# Tuning a minibinder against cyanobacterial CheW

A methionine on a short helix is the most distinctive residue of this site on CheW, a chemotaxis protein from Cyanophyceae. Beside it run strands offering hydrophobic side chains and backbone hydrogen-bonding groups. The binder is a 79-residue miniprotein.

Target sequence: MIASEGFDPIEETEKLQHATDGNAVQFLLFGQGESQFAIDLMSVREVLFLRQQSICAVPNTLPYLIGLTNLRGEILAVADFGRFMGAEPVDPDSPQSRILVVEVPNGNNNALSNVRMGLALSRVYGVISVNRDRIVSSIDVSEEVAPFLRGLYDLNGSLVMILDIEALAQSERW

Starting binder: SNNPNLEVDLGVRVYEKDGKKVPELTFKIKQDGKDYEFTATKETSEKELEKLKKDVDDAEIDEDVKESVKQSFDNLLSN

The predicted pose of the binder on its target:
Amino acid sequence: MIASEGFDPIEETEKLQHATDGNAVQFLLFGQGESQFAIDLMSVREVLFLRQQSICAVPNTLPYLIGLTNLRGEILAVADFGRFMGAEPVDPDSPQSRILVVEVPNGNNNALSNVRMGLALSRVYGVISVNRDRIVSSIDVSEEVAPFLRGLYDLNGSLVMILDIEALAQSERW
Amino acid sequence: SNNPNLEVDLGVRVYEKDGKKVPELTFKIKQDGKDYEFTATKETSEKELEKLKKDVDDAEIDEDVKESVKQSFDNLLSN
């Protein structure tokens, strides 16, 4: 145990904690099936009730594309997040099911508009504060899912998959 | 909560203000014939947050819901 007369260990500890806390970023926590996921809150435009949206199916298209919907005059493609991640599909009849409308910068940088997409999912929980330094590599996840994860995060003993929304938005699966 | 007379909805919108993105969380809660609405943004002051949390605590809603709402607001405003 080290102490010095010119050093206040409580004050120095608070300074270090303050600097470390500056790496915290707000994420929206949501669920699909029995798995938990999180996405950068700043990428979210809004949360909609899946049951309240009129979605037009697109025949002979990708199995995870539920369809297209008109959101205030703009066309939004809506994917089943469960199918997209190789997990249980979303239940369109559940009152908890939501569409997460996300918007990210276009990866091309030559475009003037952001990319928008709808992710249909089982439920939304709330906002969590994520210390980015505590996100760890996604070991032992499937090859289908791994490209879309920034990593894994231990939220009080629960495993949360941190999405890389830019990778998701730039996926050829759309 | 397993209360059949309880509905909890979380709304999220993200505004552009002075070149910054400002998330807004709105909890709309219906319990036992009463409606509650609690809203905070990333710009909510510490004083406003303490008032909001007191309003949540004073509401006639299930305790686990109160804690979930307050935790989300605390997380929203953490740096």

All structures and binding outcomes here are computational estimates, and none has been measured.

In the starting model, binder K21 and P23 rest against that methionine, target M42. Binder V12 covers target V44 and V47, and binder D9 forms a salt bridge with target R98. The binder's second helix and tail meet target Q26 and V127 through S129. Each variant is built on, and compared with, the best design so far.

## P23→L/K42→R

Predicted affinity falls sharply, and the model cannot place the binder reliably. In the starting design, P23 on the binder's second strand nestles against target L41 and M42, while its loop residue K42 hydrogen-bonds to target Q26. Both replacements are larger, so crowding is plausible, but neither can be singled out.

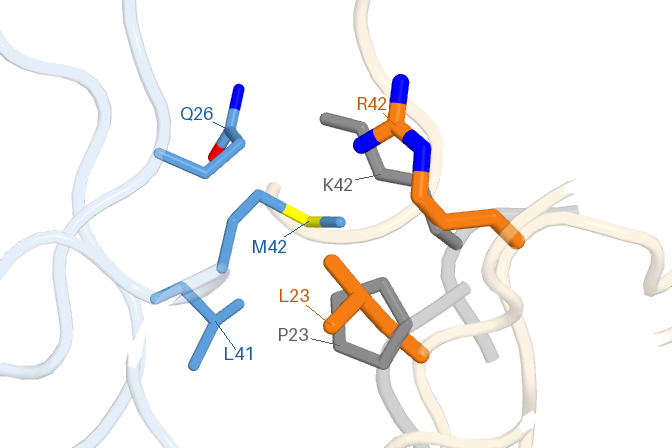
P23→L/K42→R near target Q26, L41 and M42, with old side chains gray, new ones orange and target residues blue. Throughout, dashed lines are the polar contacts of just the one model drawn; the text follows the consensus of the predictions, so the two can differ.

## P23→A/S72→N

This pair brings a large rise in predicted affinity. Binder A23 still touches target L41 and M42, and N72, on the second helix, keeps serine's hydrogen bond to the target V127 backbone. The pose shifts, however: binder V14 now lies against target M42, and the binder N75 backbone bonds to target Q26.

Alanine suits a strand better than proline, which lacks a backbone NH, and may let the binder settle more snugly. Asparagine's longer reach could help too. Both substitutions carry forward in the new best design so far.

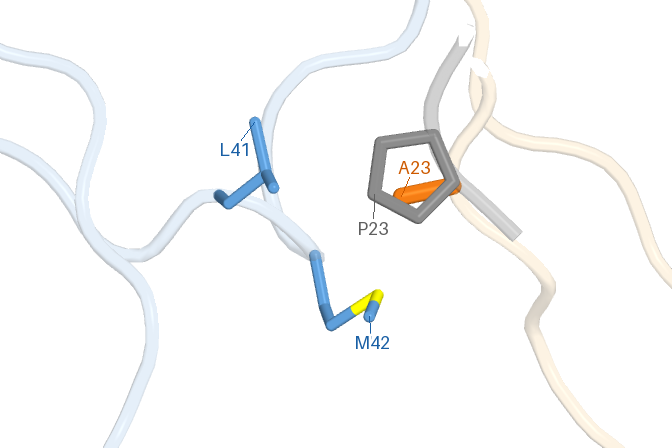
P23→A beside target L41 and M42.

## Q71→K/S78→Q

Predicted affinity drops steeply. Binder S78, in the tail, hydrogen-bonds to target Q26 and S129, whereas Q78 retains only the backbone bond to Q26. Binder position 71, on the second helix, goes from grazing target L16 to grazing N156 as the pose moves. The lost tail bonds may matter, but so may the added charge.

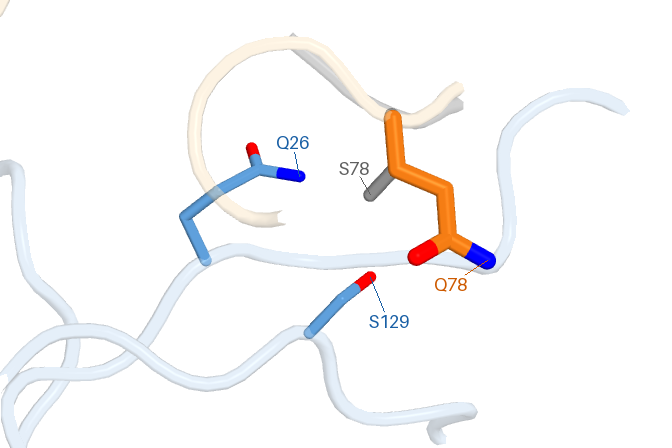
S78→Q with target Q26 and S129.

## Q71→K/S78→Q/N79→Q

Here predicted affinity falls, though less severely. Binder Q78 again keeps only its backbone bond to target Q26, and binder N75 loses its own bond to that residue. Binder K71 brushes target T13 and Q17, while Q79 skims only A24 of the loop that N79 grazed. N79→Q alone separates this variant from the previous one, so it seems to soften the loss, although the contacts do not show why.

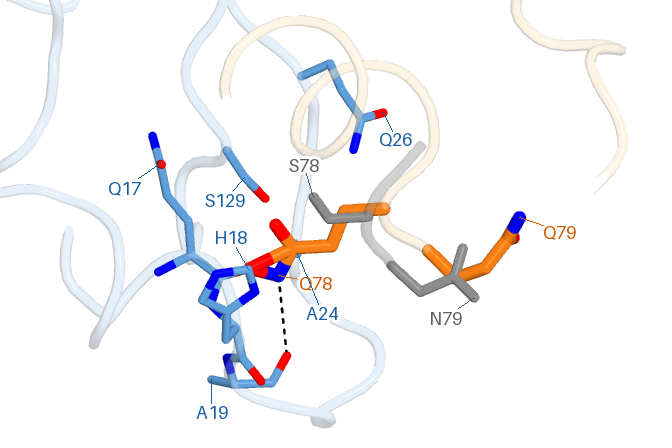
S78→Q/N79→Q near target Q17, H18, A19, A24, Q26 and S129.

## V12→M/E67→R/N72→S

The result is a large fall in predicted affinity, with no dependable pose. In the best design so far, binder V12 on the first strand meets target V47 through both side-chain packing and a backbone hydrogen bond. Methionine is longer and lacks valine's strand-favoring branch, so it may disturb that pairing. The variant also reverses the charge at binder E67, which has no regular target contact, and undoes N72, leaving the cause open.

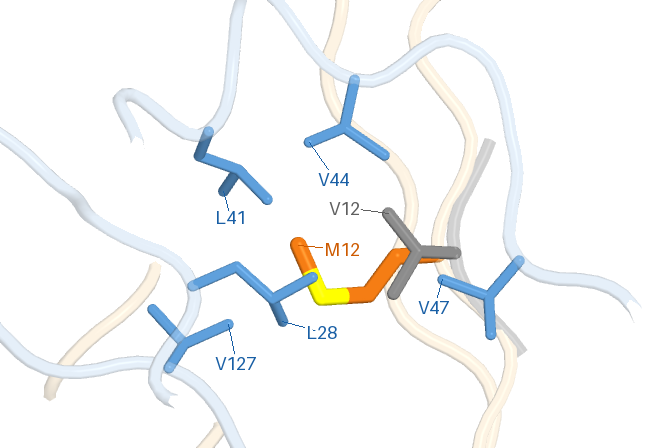
V12→M laid onto the earlier design's pose, among target L28, L41, V44, V47 and V127.

## V14→W/K42→R/S78→Q

Predicted affinity falls far, and no convincing complex emerges. Binder V14 normally fits against target M42 and V44 while its backbone pairs with target R45. Tryptophan may be too bulky to sit beside that backbone bond. The other substitutions both alter binder residues that bond to target Q26, so they could contribute.

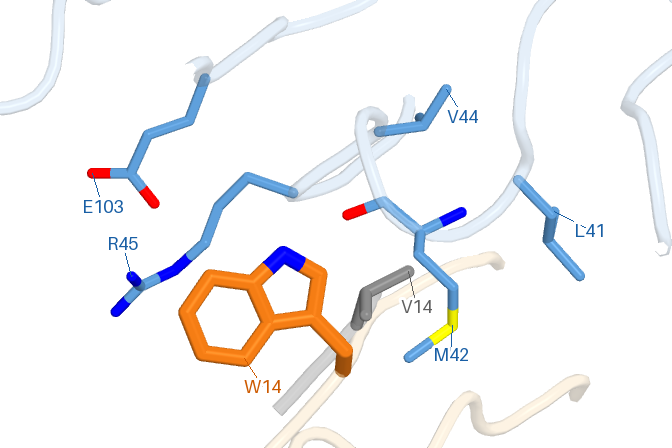
V14→W near target L41, M42, V44, R45 and E103.

## D55→A/Q71→K

Predicted affinity declines. Binder position 55, on the first helix, has no lasting target contact with either residue. Binder K71 reaches target C56 in a shifted pose, but the bond from the binder N75 backbone to target Q26 disappears, so a new contact need not mean a net gain. Every variant containing Q71→K has fared worse, which makes it suspect, though it never appears alone.

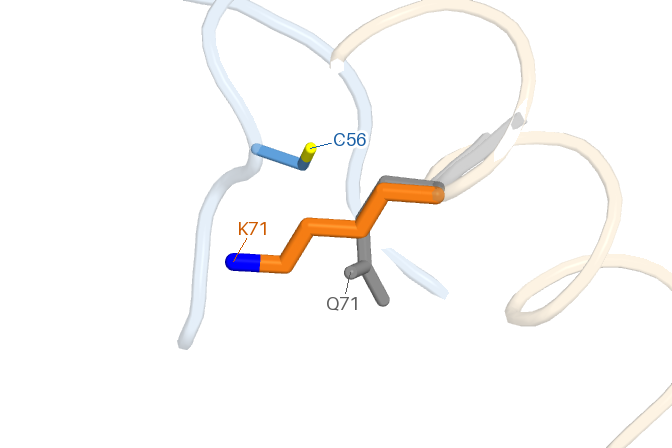
Q71→K beside target C56, with the old binder laid onto the new pose.

## L10→D/L25→V

A steep loss of predicted affinity follows, and the binder's placement becomes uncertain. Binder L10, on the first strand, lightly touches target V47, V124 and G126, while L25 on the second strand leans on target V127. Aspartate brings charge into largely nonpolar surroundings, and valine shortens a packing side chain. Either could weaken the interface or the binder's own core.

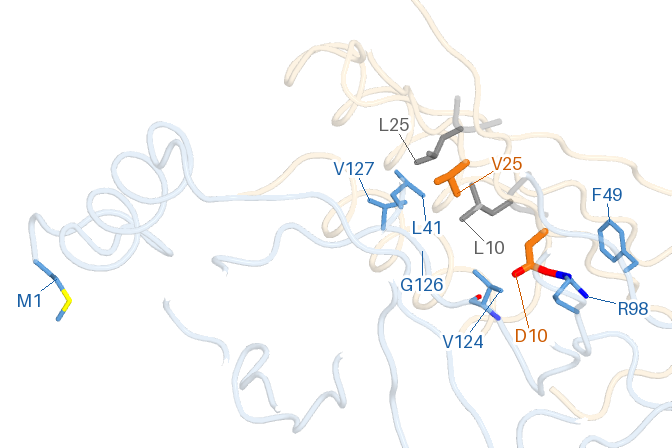
L10→D/L25→V near target M1, L41, F49, R98, V124, G126 and V127.

## R13→K/K42→T

With this pair, predicted affinity rises. Binder K13, on the first strand, grazes target R45 and E46 just as arginine did. Binder T42 gives up lysine's bond to target Q26 and only brushes target M42. Target Q26 also loses its bonds to the binder N75 backbone and S78, gaining one to the binder L76 backbone instead.

Removing the long lysine may let the helix end settle differently, but the contacts do not clearly explain the gain. Both substitutions join the best design so far.

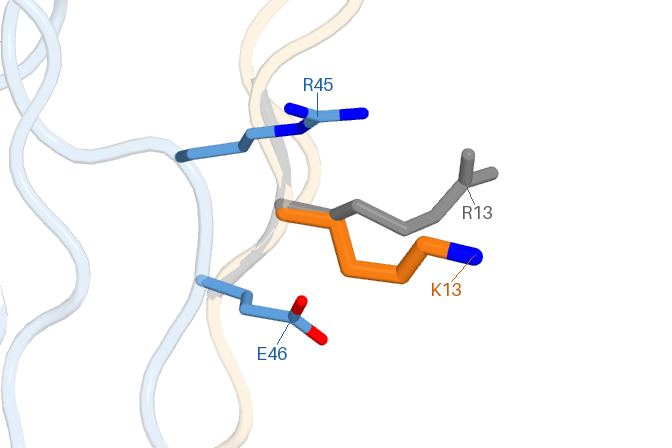
R13→K next to target R45 and E46.

## V14→T/N72→K

Predicted affinity goes down. Binder T14 keeps the backbone pairing with target R45 and the contact with M42, but trades packing on target V44 for a hydrogen bond to its backbone. Binder K72 lies against target G126 and loses asparagine's bond to V127. As the pose shifts, target Q26 swaps the binder L76 backbone for S78. The new bonds may not repay the lost anchor and the cost of burying a hydroxyl.

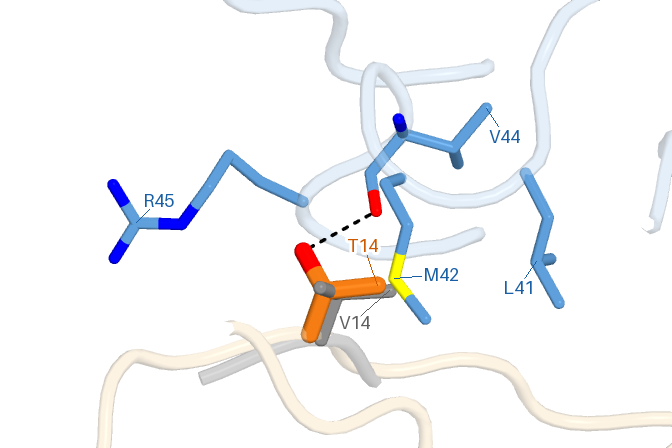
V14→T with target L41, M42, V44 and R45.

## Q71→A/N75→E/L76→F

These second-helix substitutions lower predicted affinity greatly and leave no trustworthy pose. Binder N75 ordinarily bonds to the target V127 backbone and rests on V127 and I128. Glutamate's side chain cannot donate a hydrogen bond and adds charge there. Phenylalanine also adds bulk at binder position 76, whose backbone holds target Q26. Binder Q71 has no persistent contact, making it a less obvious cause.

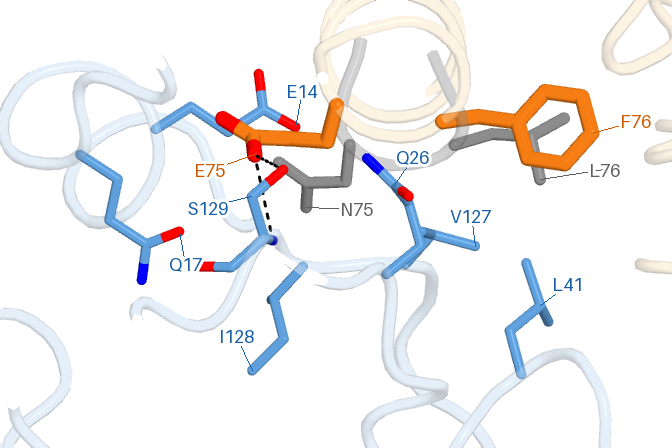
N75→E/L76→F near target E14, Q17, Q26, L41, V127, I128 and S129.

## V12→I/L76→F/N79→F

Predicted affinity falls heavily. Binder I12 spreads onto target L28 and L41 as well as V47, but loses the backbone bond to V47. Binder F76 presses on target L41 and V127 instead of bonding to Q26, and F79 finds no stable partner. Binder S78 regains a bond to target Q26, yet binder D9 loses its salt bridge to target R98 and binder A23 leaves target L41. The extra bulk plausibly props the surfaces apart despite adding hydrophobic contact.

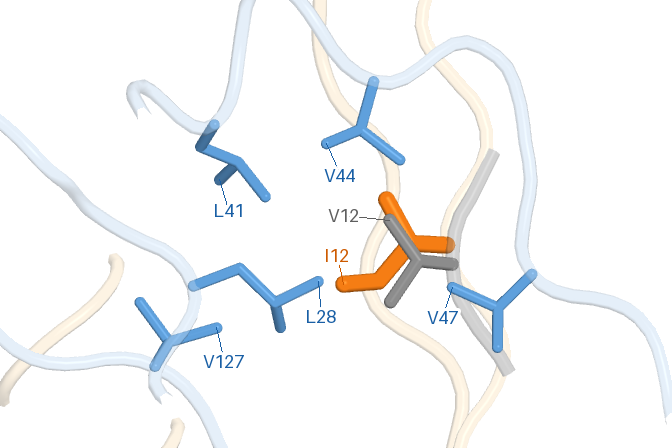
V12→I among target L28, L41, V44, V47 and V127.

## D55→A/S78→Q/N79→Q

Predicted affinity rises for this combination. In a shifted pose, binder Q78 exchanges serine's bond to target S129 for one to the target A24 backbone, and lies along Q26. Binder Q79 leaves the faint contacts with target G22 and A24, and A55 remains without a regular partner.

Each substitution appeared earlier in a losing variant. Here Q71→K is absent and R13→K/K42→T is present, so glutamine's longer reach may pay off only in the right context. All three carry forward.

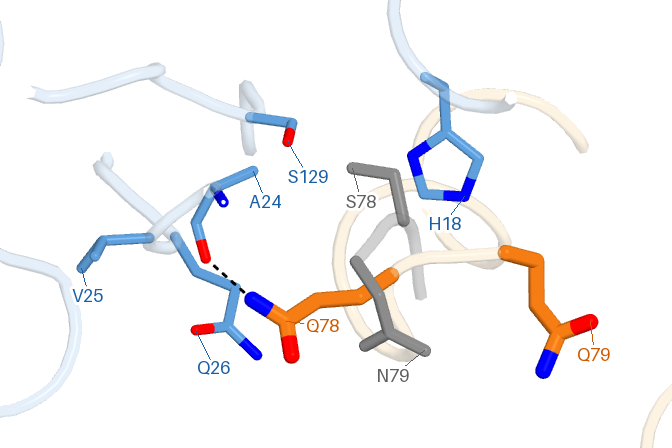
S78→Q/N79→Q beside target H18, A24, V25, Q26 and S129.

## S1→D/S68→Q/N72→K

Predicted affinity plunges, and the model finds no reliable arrangement. Neither binder S1, at the N-terminus, nor S68, on the second helix, had a consistent target contact. Binder N72 bonded to the target V127 backbone, and lysine already failed to keep that bond in an earlier variant. It is the likeliest cause, though not an isolated one.

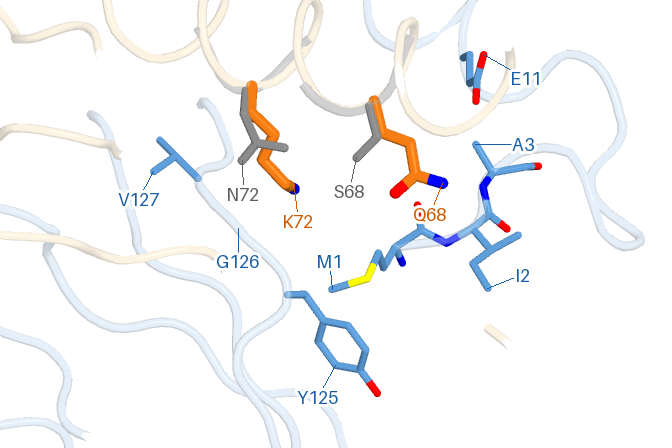
N72→K/S68→Q laid onto the earlier design's pose, near target M1, I2, A3, E11, Y125, G126 and V127.

## V12→Y/Q71→N

Predicted affinity falls a long way, again without a credible pose. Tyrosine puts a large ring where binder V12 packs and pairs with target V47, while binder Q71 had no steady partner to lose. Methionine, isoleucine and tyrosine at position 12 all accompany large losses, suggesting limited room, though each came with other substitutions.

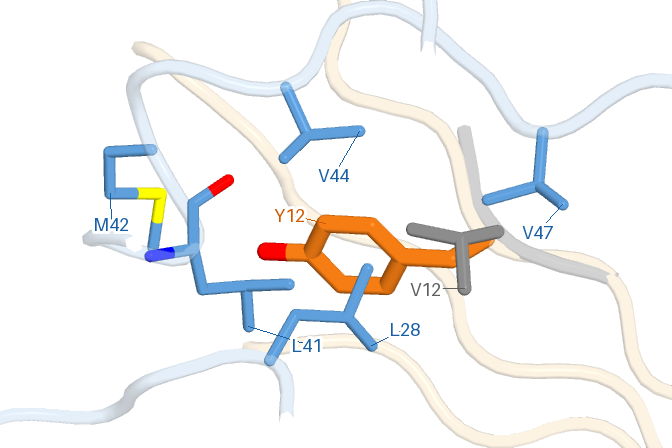
V12→Y laid onto the earlier design's pose, near target L28, L41, M42, V44 and V47.

## The best design and what CheW favors

The best design overall carries R13→K/P23→A/K42→T/D55→A/S72→N/S78→Q/N79→Q. Its modelled interface is confident, and its predicted affinity is far above the starting binder's.

Final binder: SNNPNLEVDLGVKVYEKDGKKVAELTFKIKQDGKDYEFTATTETSEKELEKLKKAVDDAEIDEDVKESVKQNFDNLLQQ

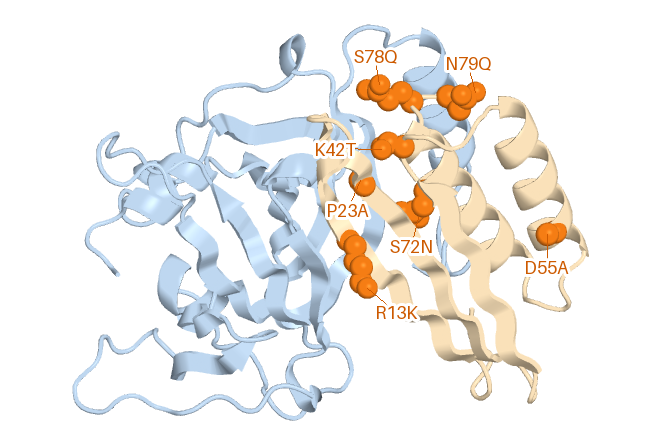
The whole final complex, with the target pale blue, the binder pale orange and side chains that differ from the start as orange spheres.

The predictions favor compact hydrophobic residues at the center: valines at binder positions 12 and 14, whose backbones pair with target V47 and R45, and alanine at 23 against target L41 and M42. Binder L25 covers target V127, K21 holds target M42, and D9 supplies the counter-charge to target R98 while resting on F49.

Along the helix and tail, they favor neutral amides: binder N72 and N75 bonding to the target V127 backbone and, in this background, Q78 reaching target A24, with the binder L76 backbone holding target Q26.

They disfavor variants with more bulk at binder positions 12, 14, 23 or 76, arginine at 42, or new charge at 10, 71, 72 or 75. Because these substitutions came in groups, treat them as trends rather than separate effects.